Antibody Fv variants against arginine--tRNA ligase

The target is arginine--tRNA ligase from the Terrabacteria group, possibly a single domain of it.

Target sequence: MQYAHARICSILRKAAAEAGIEDWEALSPDELAAKLNLDDAKLELLTHESELALMKAIDGFTDLVAGAARDRAPFRLTHYAQDLAGLFHSFYTNCRVLGEEAELTKARLALVDAARINLAQTLGLLGVSAPAVM

Starting Fv, with the heavy and light chains each numbered sequentially: VH: QLQLQESGPGLVKPSETLTLTCTVSGGSIINSSYVWVWIRQPPGKGLEWIGHILYSGEAEYNPSLKSRVTVSVDTSKNQFSLKLNSVAATDTALYYCARQPMPSKDDGDEIWGQGTLVTVSS VL: QSALTQPASVSGSPGQSITISCTGTSSDPYTIDNVSWYQQHPGKAPELMIYKDSKRPSGVSDRFSGSKSGNTASLTISGLQAEDEADYYCSSLIYLTTLVFGGGTKLTVL

Structure prediction before any mutation:
């Protein structure tokens, strides 16, 4: 999970560098995502089964966390992190992120960022520091 | 200075299990900035990544070897290990352990052991 | 079969510049990433010469430079010297967590 999180952060940094964003090396992952304008991505372009499976897992995060906290079952968060990393691996294996048509690349970067956020939040709740650049 | 030393048998019979250990000295294996790696090189041939492990126990493997390989870490001994099941002559190689930076880290502080030759022969 | 293709050999004369290529295969459509280059002299462990496409570790001569364009990475050695005669390997992260080495290139200094 930590290796996967570090790798996902590097994908965003590469996208920012290719987009010509100033001082991208000094920016946090959240700042990079904001400067990439991912909020207006056309998510309907995400049609591959691996993209849909990853999106479904991300969409279920809030309910999973609430259930794990209520039941005092932190192992559910560990299983979720492992599942999320595996789903991201399947997505990244089957779907090229950088070097596609601009709107598809933007949609796939939005999915990358959402996965980064969920994995970081899951690791934070488990008390494990999420690795980033540096 | 951090150093890595491979140890284990030089000869293993076909179908048996190869076990190698890498001992870390001059520094701690408990380090979130680095990943602990196994690589091999058959005689006269190229490098092949086997897999890696974080000190937490998180591991990744070469898909071509994944069904036969396990990497583990023992933080109390400052060691990490390779287990390769059901070996064949094609597993004869020089086996290296290494320390590589995590992908998020921006440095080239990579350290290799000297390698240990393992021959698979009856 | 490696997912990264390197020429089997290259040669150059002392003082010249040479370039070694490392290309992702057409059977693997993913862009290569985090390319490293290793120098290996006979009987020795590989030594890191370039990491993250173009960066040099401390202690590596600036005669060694790396670049990447599209799905091809290049190692350039300028001012070629006899001790540069060695095997050279590229490596890349493919997919999310998988590291792959190229098949290697033998550099001969004539």
């Amino acid at each position: 999970m930590q290796y996967a999180h570090a790798r996902i952060c590097s994908i965003l940094r590469k996208a920012a560098a290719e987009a010509g964003i100033e001082d991208w090396e000094a920016l946090s992952p959240d700042e990079l995502a904001a400067k990439l304008n991912l909020d207006d991505a056309k998510l309907e372009l995400l049609t591959h089964e691996s993209e849909l499976a990853l999106m479904k897992a991300i969409d279920g995060f809030t309910d999973l966390v609430a259930g794990a906290a209520r039941d005092r079952a932190p192992f559910r968060l560990t299983h979720y992190a492992q599942d999320l990393a595996g789903l991201f691996h399947s997505f990244y294996t089957n779907c090229r992120v950088l070097g596609e048509e601009a709107e598809l690349t933007k949609a796939r970067l939005a999915l990358v960022d959402a996965a980064r956020i969920n994995l970081a939040q899951t690791l934070g709740l488990l008390g494990v520091s999420a690795p980033a650049v540096m | 200075q951090l150093q890595l030393q491979e140890s284990g048998p030089g000869l293993v019979k076909p179908s048996e299990t190869l076990t190698l250990t890498c001992t870390v000295s001059g520094g701690s294996i408990i380090n979130s900035s680095y990943v602990w790696v196994w690589i091999r090189q058959p005689p006269g041939k190229g490098l092949e990544w086997i897999g890696h492990i974080l000190y937490s126990g998180e591991a990744e493997y070469n898909p071509s070897l994944k069904s036969r390989v396990t990497v583990s870490v023992d933080t109390s001994k400052n060691q990490f290990s390779l287990k390769l099941n059901s070996v064949a002559a094609t597993d004869t190689a020089l086996y290296y352990c290494a320390r590589q930076p995590m992908p998020s880290k921006d440095d080239g502080d990579e350290i290799w052991g000297q390698g240990t030759l393992v021959t698979v022969s009856s | 079969q490696s997912a990264l293709t390197q020429p089997a050999s290259v040669s150059g004369s002392p003082g010249q510049s040479i370039t070694i290529s490392c290309t992702g295969t057409s059977s693997d459509p993913y862009t290569i990433d985090n390319v490293s280059w290793y120098q290996q002299h006979p009987g020795k462990a590989p030594e890191l010469m370039i990491y993250k496409d173009s960066k040099r570790p401390s202690g590596v001569s600036d005669r060694f430079s790396g670049s990447k364009s599209g799905n091809t990475a290049s190692l350039t050695i300028s001012g070629l010297q006899a001790e540069d005669e060695a095997d050279y390997y590229c490596s890349s992260l493919i997919y999310l967590t998988t590291l792959v080495f190229g098949g290697g290139t033998k550099l001969t200094v004539l």

Every structure and binding outcome here comes from computation rather than experiment.

Is the heavy S104D + light Y30Q mutant predicted to bind more tightly or more loosely than the starting design?

Prediction: Far more tightly. Light Y30, in CDR-L1, rests against target R96, whereas glutamine lies against target Y92 and hydrogen-bonds to the target backbone at Y92, C95 and V97. In CDR-H3, heavy D104 keeps the serine's contact with target A6 but loses V133. Light K55 also gains a salt bridge to target E25. The backbone bonds are a plausible cause, though this mutant cannot separate the edits. It becomes the incumbent, the design on which further edits are made.

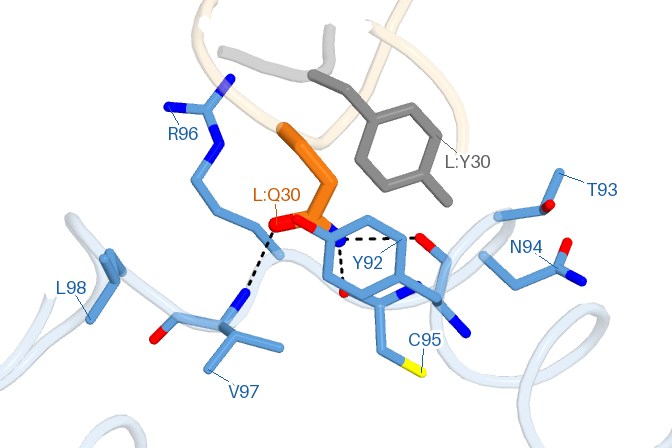
Light Y30Q beside target Y92 through L98, with the old side chain gray, the new one orange and target residues blue. In every panel, a dashed line is a polar contact in that particular model; the description keeps to bonds found in a majority of the models.

Suppose light P29F were present. Would the modelled Fv become a poorer binder?

Prediction: Yes, a far poorer one. Light P29 sits against target T93, N94 and R96 and makes a backbone hydrogen bond to R96. The mutant cannot be placed reliably, so its contacts are unknown. Proline's compact, rigid ring may hold CDR-L1 in a shape that fits here, and it stays.

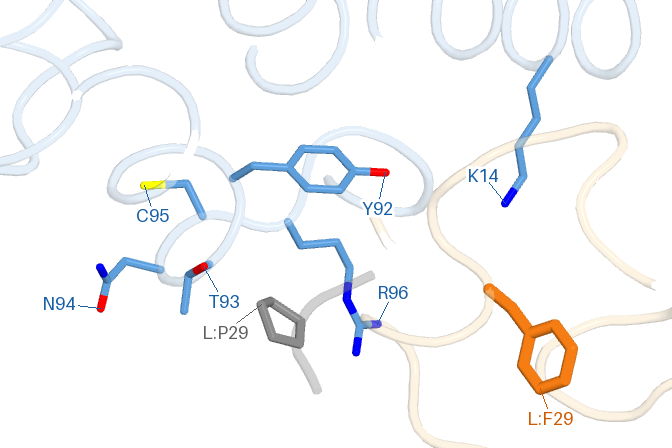
Light P29F laid onto the incumbent's pose, near target K14 and Y92 through R96.

True or false: heavy D104S + light L96K weakens predicted binding.

Prediction: True, it becomes much weaker. In the incumbent, heavy D104 touches target A6, while light L96, in CDR-L3, nestles among target R7, F88, H89 and Y92 and bonds to R7 through its backbone. No dependable pose emerges for the mutant. Lysine would bring a positive charge into a largely aromatic site beside an arginine, but the heavy edit may share the blame. Neither is kept.

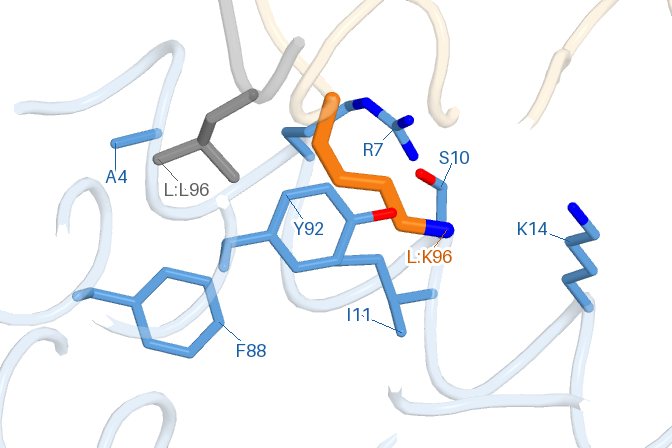
Light L96K laid onto the incumbent's pose, with target R7, I11, F88 and Y92.

Does light L96E reduce the computed affinity for the target?

Prediction: Yes, affinity seems to decrease. Glutamate gives up the leucine's contacts and only grazes target H89. Heavy L54 also leaves target Y3, and light P29 leaves target T93 and N94. New links from heavy D106 to target R13 and from light D33 to target Y92 do not compensate. The site appears to suit leucine's nonpolar shape better than a charge, and the incumbent stands.

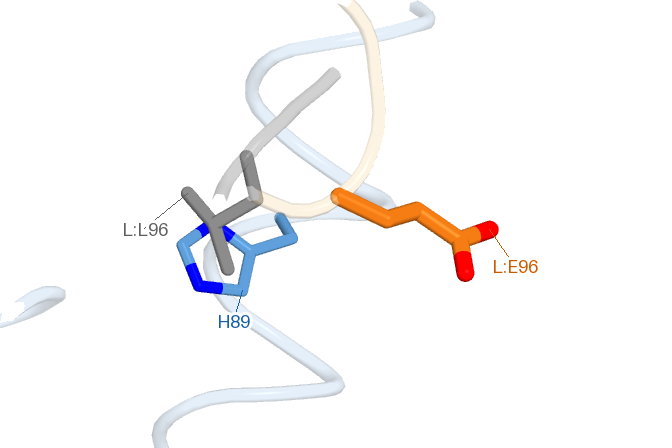
Light L96E near target H89, with the incumbent laid onto the mutant's pose.

Would heavy D106E tighten or loosen the modelled grip on the target?

Prediction: Tighten it. Heavy D106, in CDR-H3, merely sits near the like charge of target E25. Glutamate still has that neighbor, but forms a salt bridge with target R13 and packs against R13, W24 and E25. Its extra methylene probably makes the arginine easier to reach. Light D53 also gains a salt bridge to target K14. The edit is carried forward.

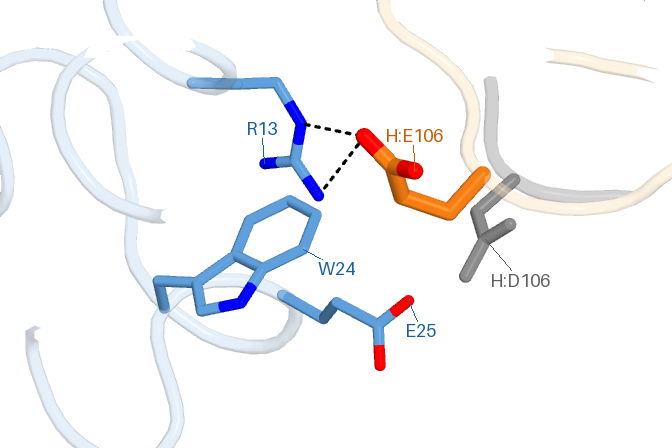
Heavy D106E with target R13, W24 and E25.

Is heavy E60D expected to be a gain-of-affinity substitution?

Prediction: No, affinity is essentially unchanged. Heavy E60, in CDR-H2, has no consistent partner, and aspartate only brushes target Y3, so there seems little to gain or lose by shortening it. The bridge from light D53 to target K14 disappears at no evident cost. The incumbent keeps glutamate.

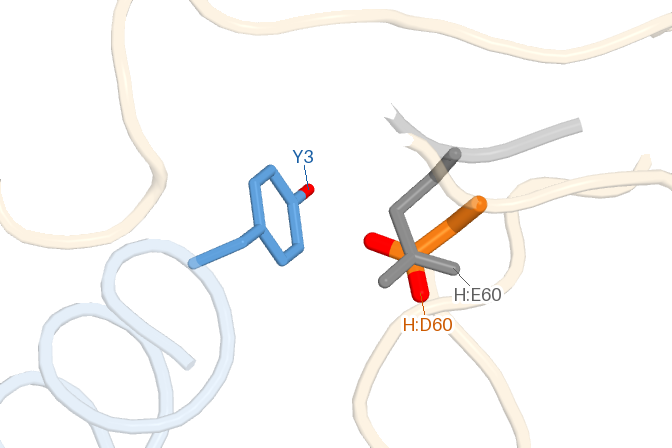
Heavy E60D with target Y3.

Could you tell me whether the light Y95R mutant is predicted to bind more tightly or more loosely than the incumbent?

Prediction: Neither; it binds about as well. Light Y95, in CDR-L3, leans on target H89, whereas arginine skims target R7, H89, Y92 and T93. Heavy L54 loses target Y3, and light D53 loses target K14. The aromatic ring appears dispensable, but the edit offers no advantage and is left out.

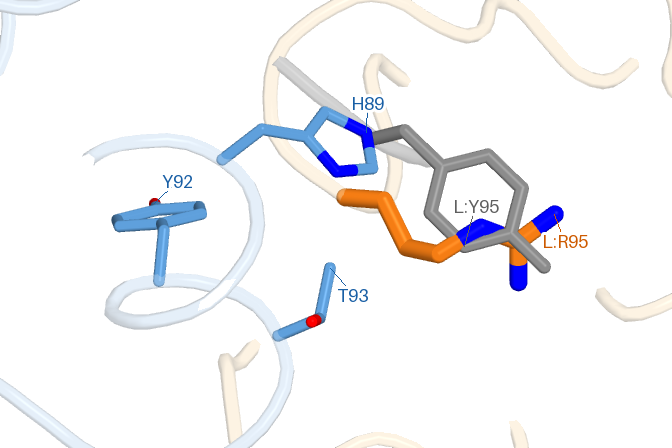
Light Y95R with target H89, Y92 and T93.

Suppose light Q30Y were present. Would the modelled Fv become a poorer binder?

Prediction: Yes, a poorer one. Restoring tyrosine removes the hydrogen bonds to the backbone of target Y92 and C95, leaving only packing against R96. This isolates one edit of the first mutant and suggests that glutamine's amide, which can both donate and accept hydrogen bonds, suits this exposed backbone. Glutamine stays.

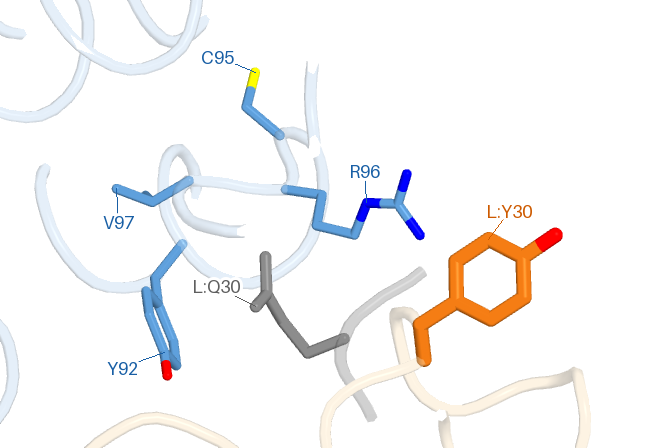
Light Q30Y with target Y92, C95, R96 and V97.

True or false: light T31D weakens predicted binding.

Prediction: False, it becomes stronger. Light T31, in CDR-L1, makes only glancing contact with target R96, while aspartate forms a salt bridge with it. Pairing a carboxylate with this loop arginine likely explains the gain. The edit joins the incumbent.

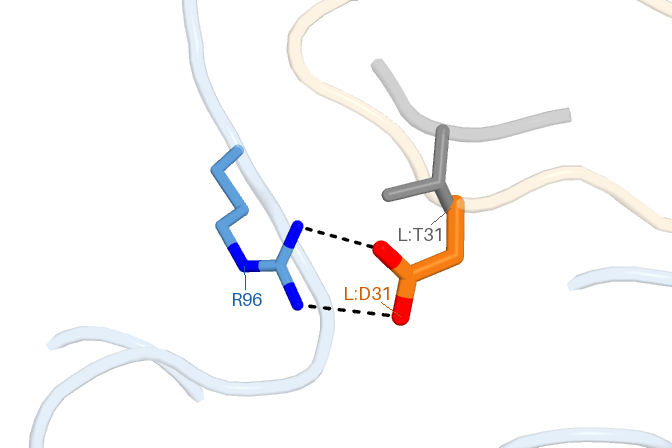
Light T31D with target R96.

Does light P29I reduce the computed affinity?

Prediction: Yes, affinity seems to fall. Proline lies along target T93 through R96, with a backbone bond to R96, but isoleucine holds no lasting contact. Nearby contacts rearrange, with light Q30 trading its bond to target V97 for packing on R96, and light L96 losing target Y92. As with phenylalanine, hydrophobic bulk seems no substitute for proline's shape. The edit is dropped.

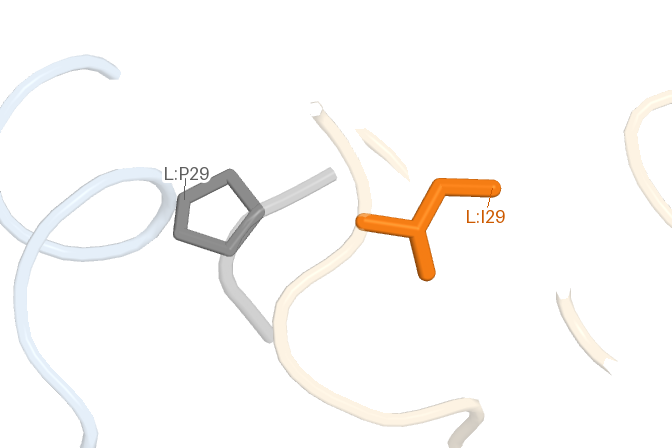
Light P29I, with the incumbent laid onto the mutant's pose.

Would heavy E58S tighten or loosen the modelled grip?

Prediction: Neither, likely. Heavy E58, in CDR-H2, hydrogen-bonds to the backbone of target M1, Q2 and Y3, and serine retains only the bond to M1. Heavy E60 newly packs against target Y3, which may compensate, though the contacts do not fully explain the tolerance. The incumbent is retained.

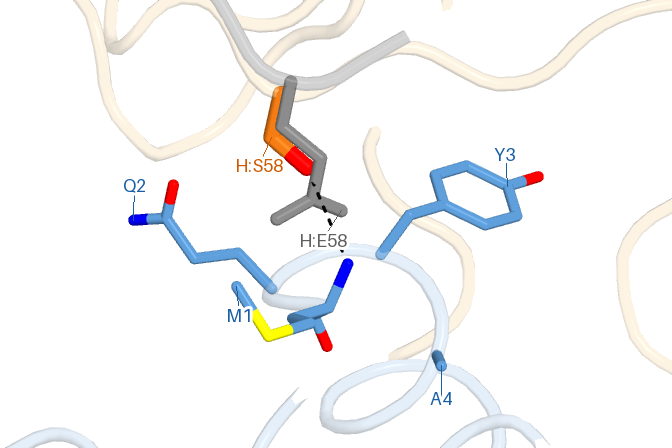
Heavy E58S with target M1 through A4.

Is heavy L54R + heavy P103M expected to bring a gain of affinity?

Prediction: No, it reduces affinity greatly. Heavy L54, in CDR-H2, touches target Q2, and heavy P103, in CDR-H3, fits against the target helix at Y3, A6 and R7. The mutant yields no trustworthy pose. Losing proline may loosen the loop, or arginine may fit poorly, but the effects cannot be separated. Both edits are discarded.

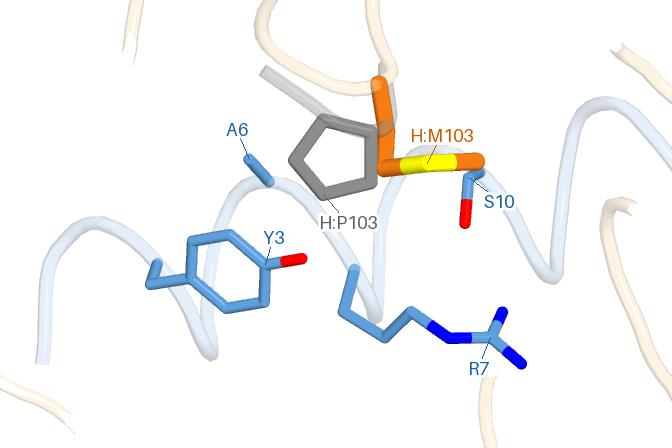
Heavy P103M laid onto the incumbent's pose, with target Y3, A6, R7 and S10.

Is the light D53Q mutant predicted to bind more tightly or more loosely than the incumbent?

Prediction: Neither; it binds about as well. Neutral glutamine loses the salt bridge from this CDR-L2 position to target K14 and finds no regular partner, while light T97 loses target A4. That bridge again appears to contribute little. The edit is not adopted.

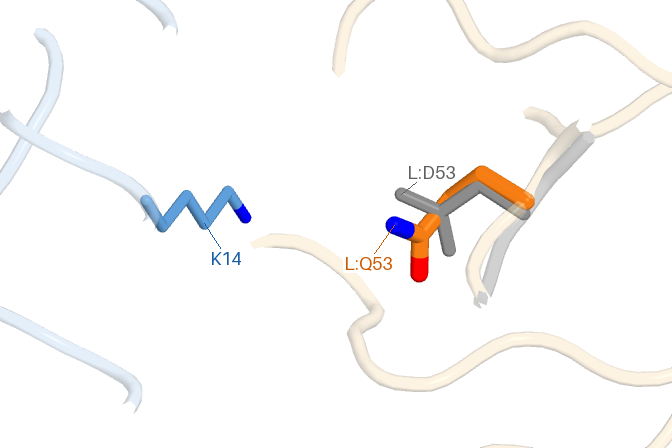
Light D53Q with target K14.

Suppose heavy L54S + heavy E106W were present. Would the modelled Fv become a poorer binder?

Prediction: Yes, a far poorer one. Tryptophan loses the glutamate's salt bridge to target R13 and its packing on R13 and W24, with nothing stable in return. Serine exchanges the leucine's contact with target Q2 for a faint touch on Y3. The pose shifts, adding a few contacts elsewhere but parting heavy V35 and H52 from target Y3, and heavy S56 from target Q2. Either edit could be responsible, and neither is kept.

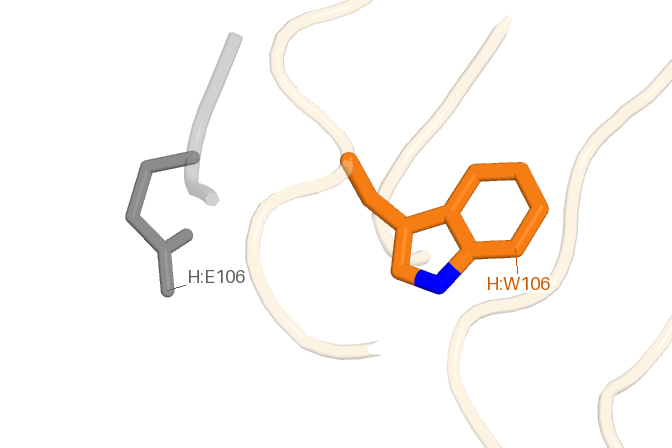
Heavy E106W, with the incumbent laid onto the mutant's pose.

True or false: light Q30Y weakens predicted binding now that light D31 is in place.

Prediction: True, it becomes much weaker. Tyrosine still touches target Y92 but forfeits the backbone bonds to Y92, C95 and V97, and light P29 no longer packs against target R96. The neighboring aspartate apparently cannot make up for the missing amide, so glutamine remains.

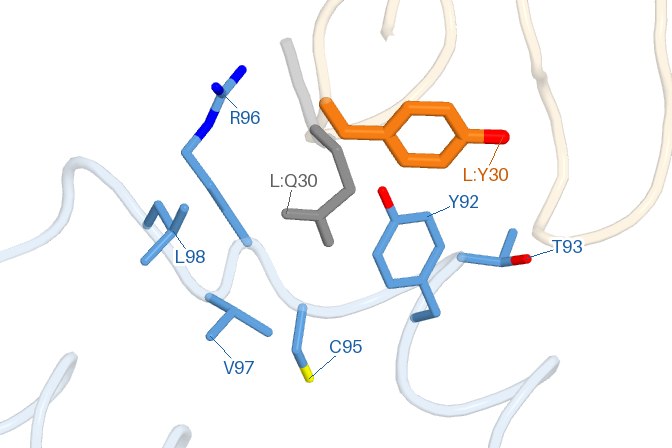
Light Q30Y with target Y92, T93 and C95 through L98.

Does heavy E106D + light L96W reduce the computed affinity?

Prediction: Yes, affinity seems to drop sharply. The edits shorten the side chain that bridges to target R13 and enlarge the one seated among target R7, F88, H89 and Y92. The mutant's placement is too uncertain to show new contacts. Aspartate has already fared worse at heavy 106, and tryptophan may crowd the leucine's site, though its share is unknown. The incumbent stands.

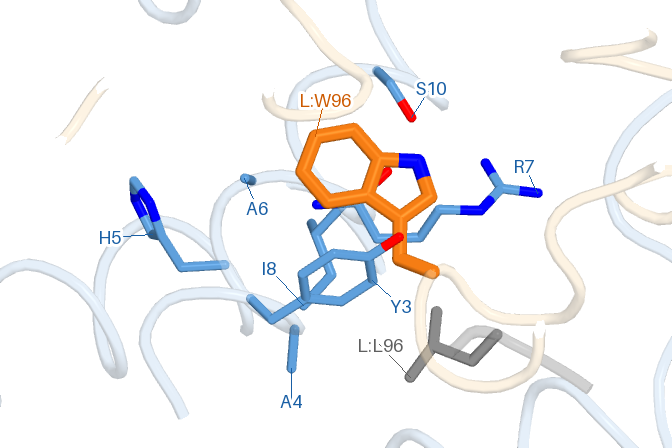
Light L96W laid onto the incumbent's pose, with target Y3 through I8 and S10.

Would light Q30S tighten or loosen the modelled grip?

Prediction: Loosen it. Serine keeps the hydrogen bond to the backbone of target Y92, but loses the packing there and the bonds to C95 and V97. Polarity alone seems insufficient without glutamine's reach, and the edit is set aside.

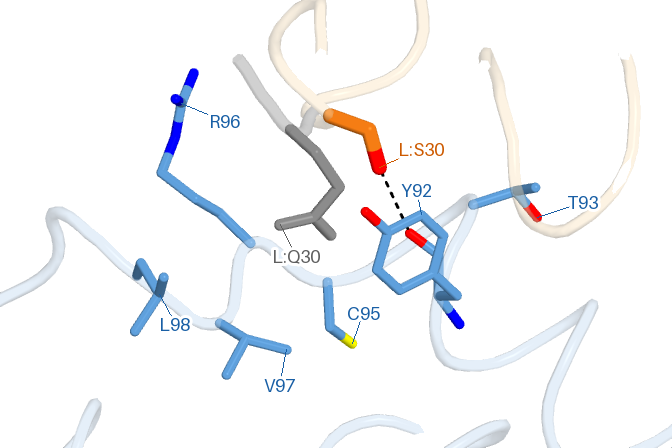
Light Q30S with target Y92, T93 and C95 through L98.

The best design overall carries heavy S104D + heavy D106E + light Y30Q + light T31D and is predicted to bind far better than the start, with a confidently modelled interface.

Final sequence: VH: QLQLQESGPGLVKPSETLTLTCTVSGGSIINSSYVWVWIRQPPGKGLEWIGHILYSGEAEYNPSLKSRVTVSVDTSKNQFSLKLNSVAATDTALYYCARQPMPDKEDGDEIWGQGTLVTVSS VL: QSALTQPASVSGSPGQSITISCTGTSSDPQDIDNVSWYQQHPGKAPELMIYKDSKRPSGVSDRFSGSKSGNTASLTISGLQAEDEADYYCSSLIYLTTLVFGGGTKLTVL

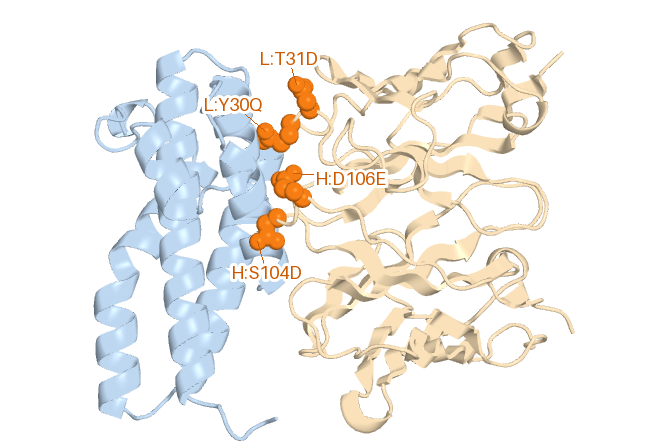
The final complex, with the target pale blue, the binder pale orange and side chains that differ from the start as orange spheres.

What does this target want from a binder?

Along target Y92 through V97, the predictions favor a rigid proline at light 29, a glutamine long enough to bond with the backbone at light 30, and an aspartate facing target R96 at light 31. They also favor leucine at light 96, between target R7 and the aromatic residues, and glutamate at heavy 106 to reach target R13. Heavy V35, H52, M102 and P103 surround target Y3 in the model, although none is edited alone.

Heavy 58 and 60 and light 53 and 95 tolerate the edits tried, so not every salt bridge or hydrogen bond appears to matter. The predictions argue against bulky hydrophobic residues at light 29, tyrosine or serine at light 30, and charge at light 96. On the weaker evidence of paired edits, they also discourage tryptophan at light 96 or heavy 106 and replacing heavy L54 or P103.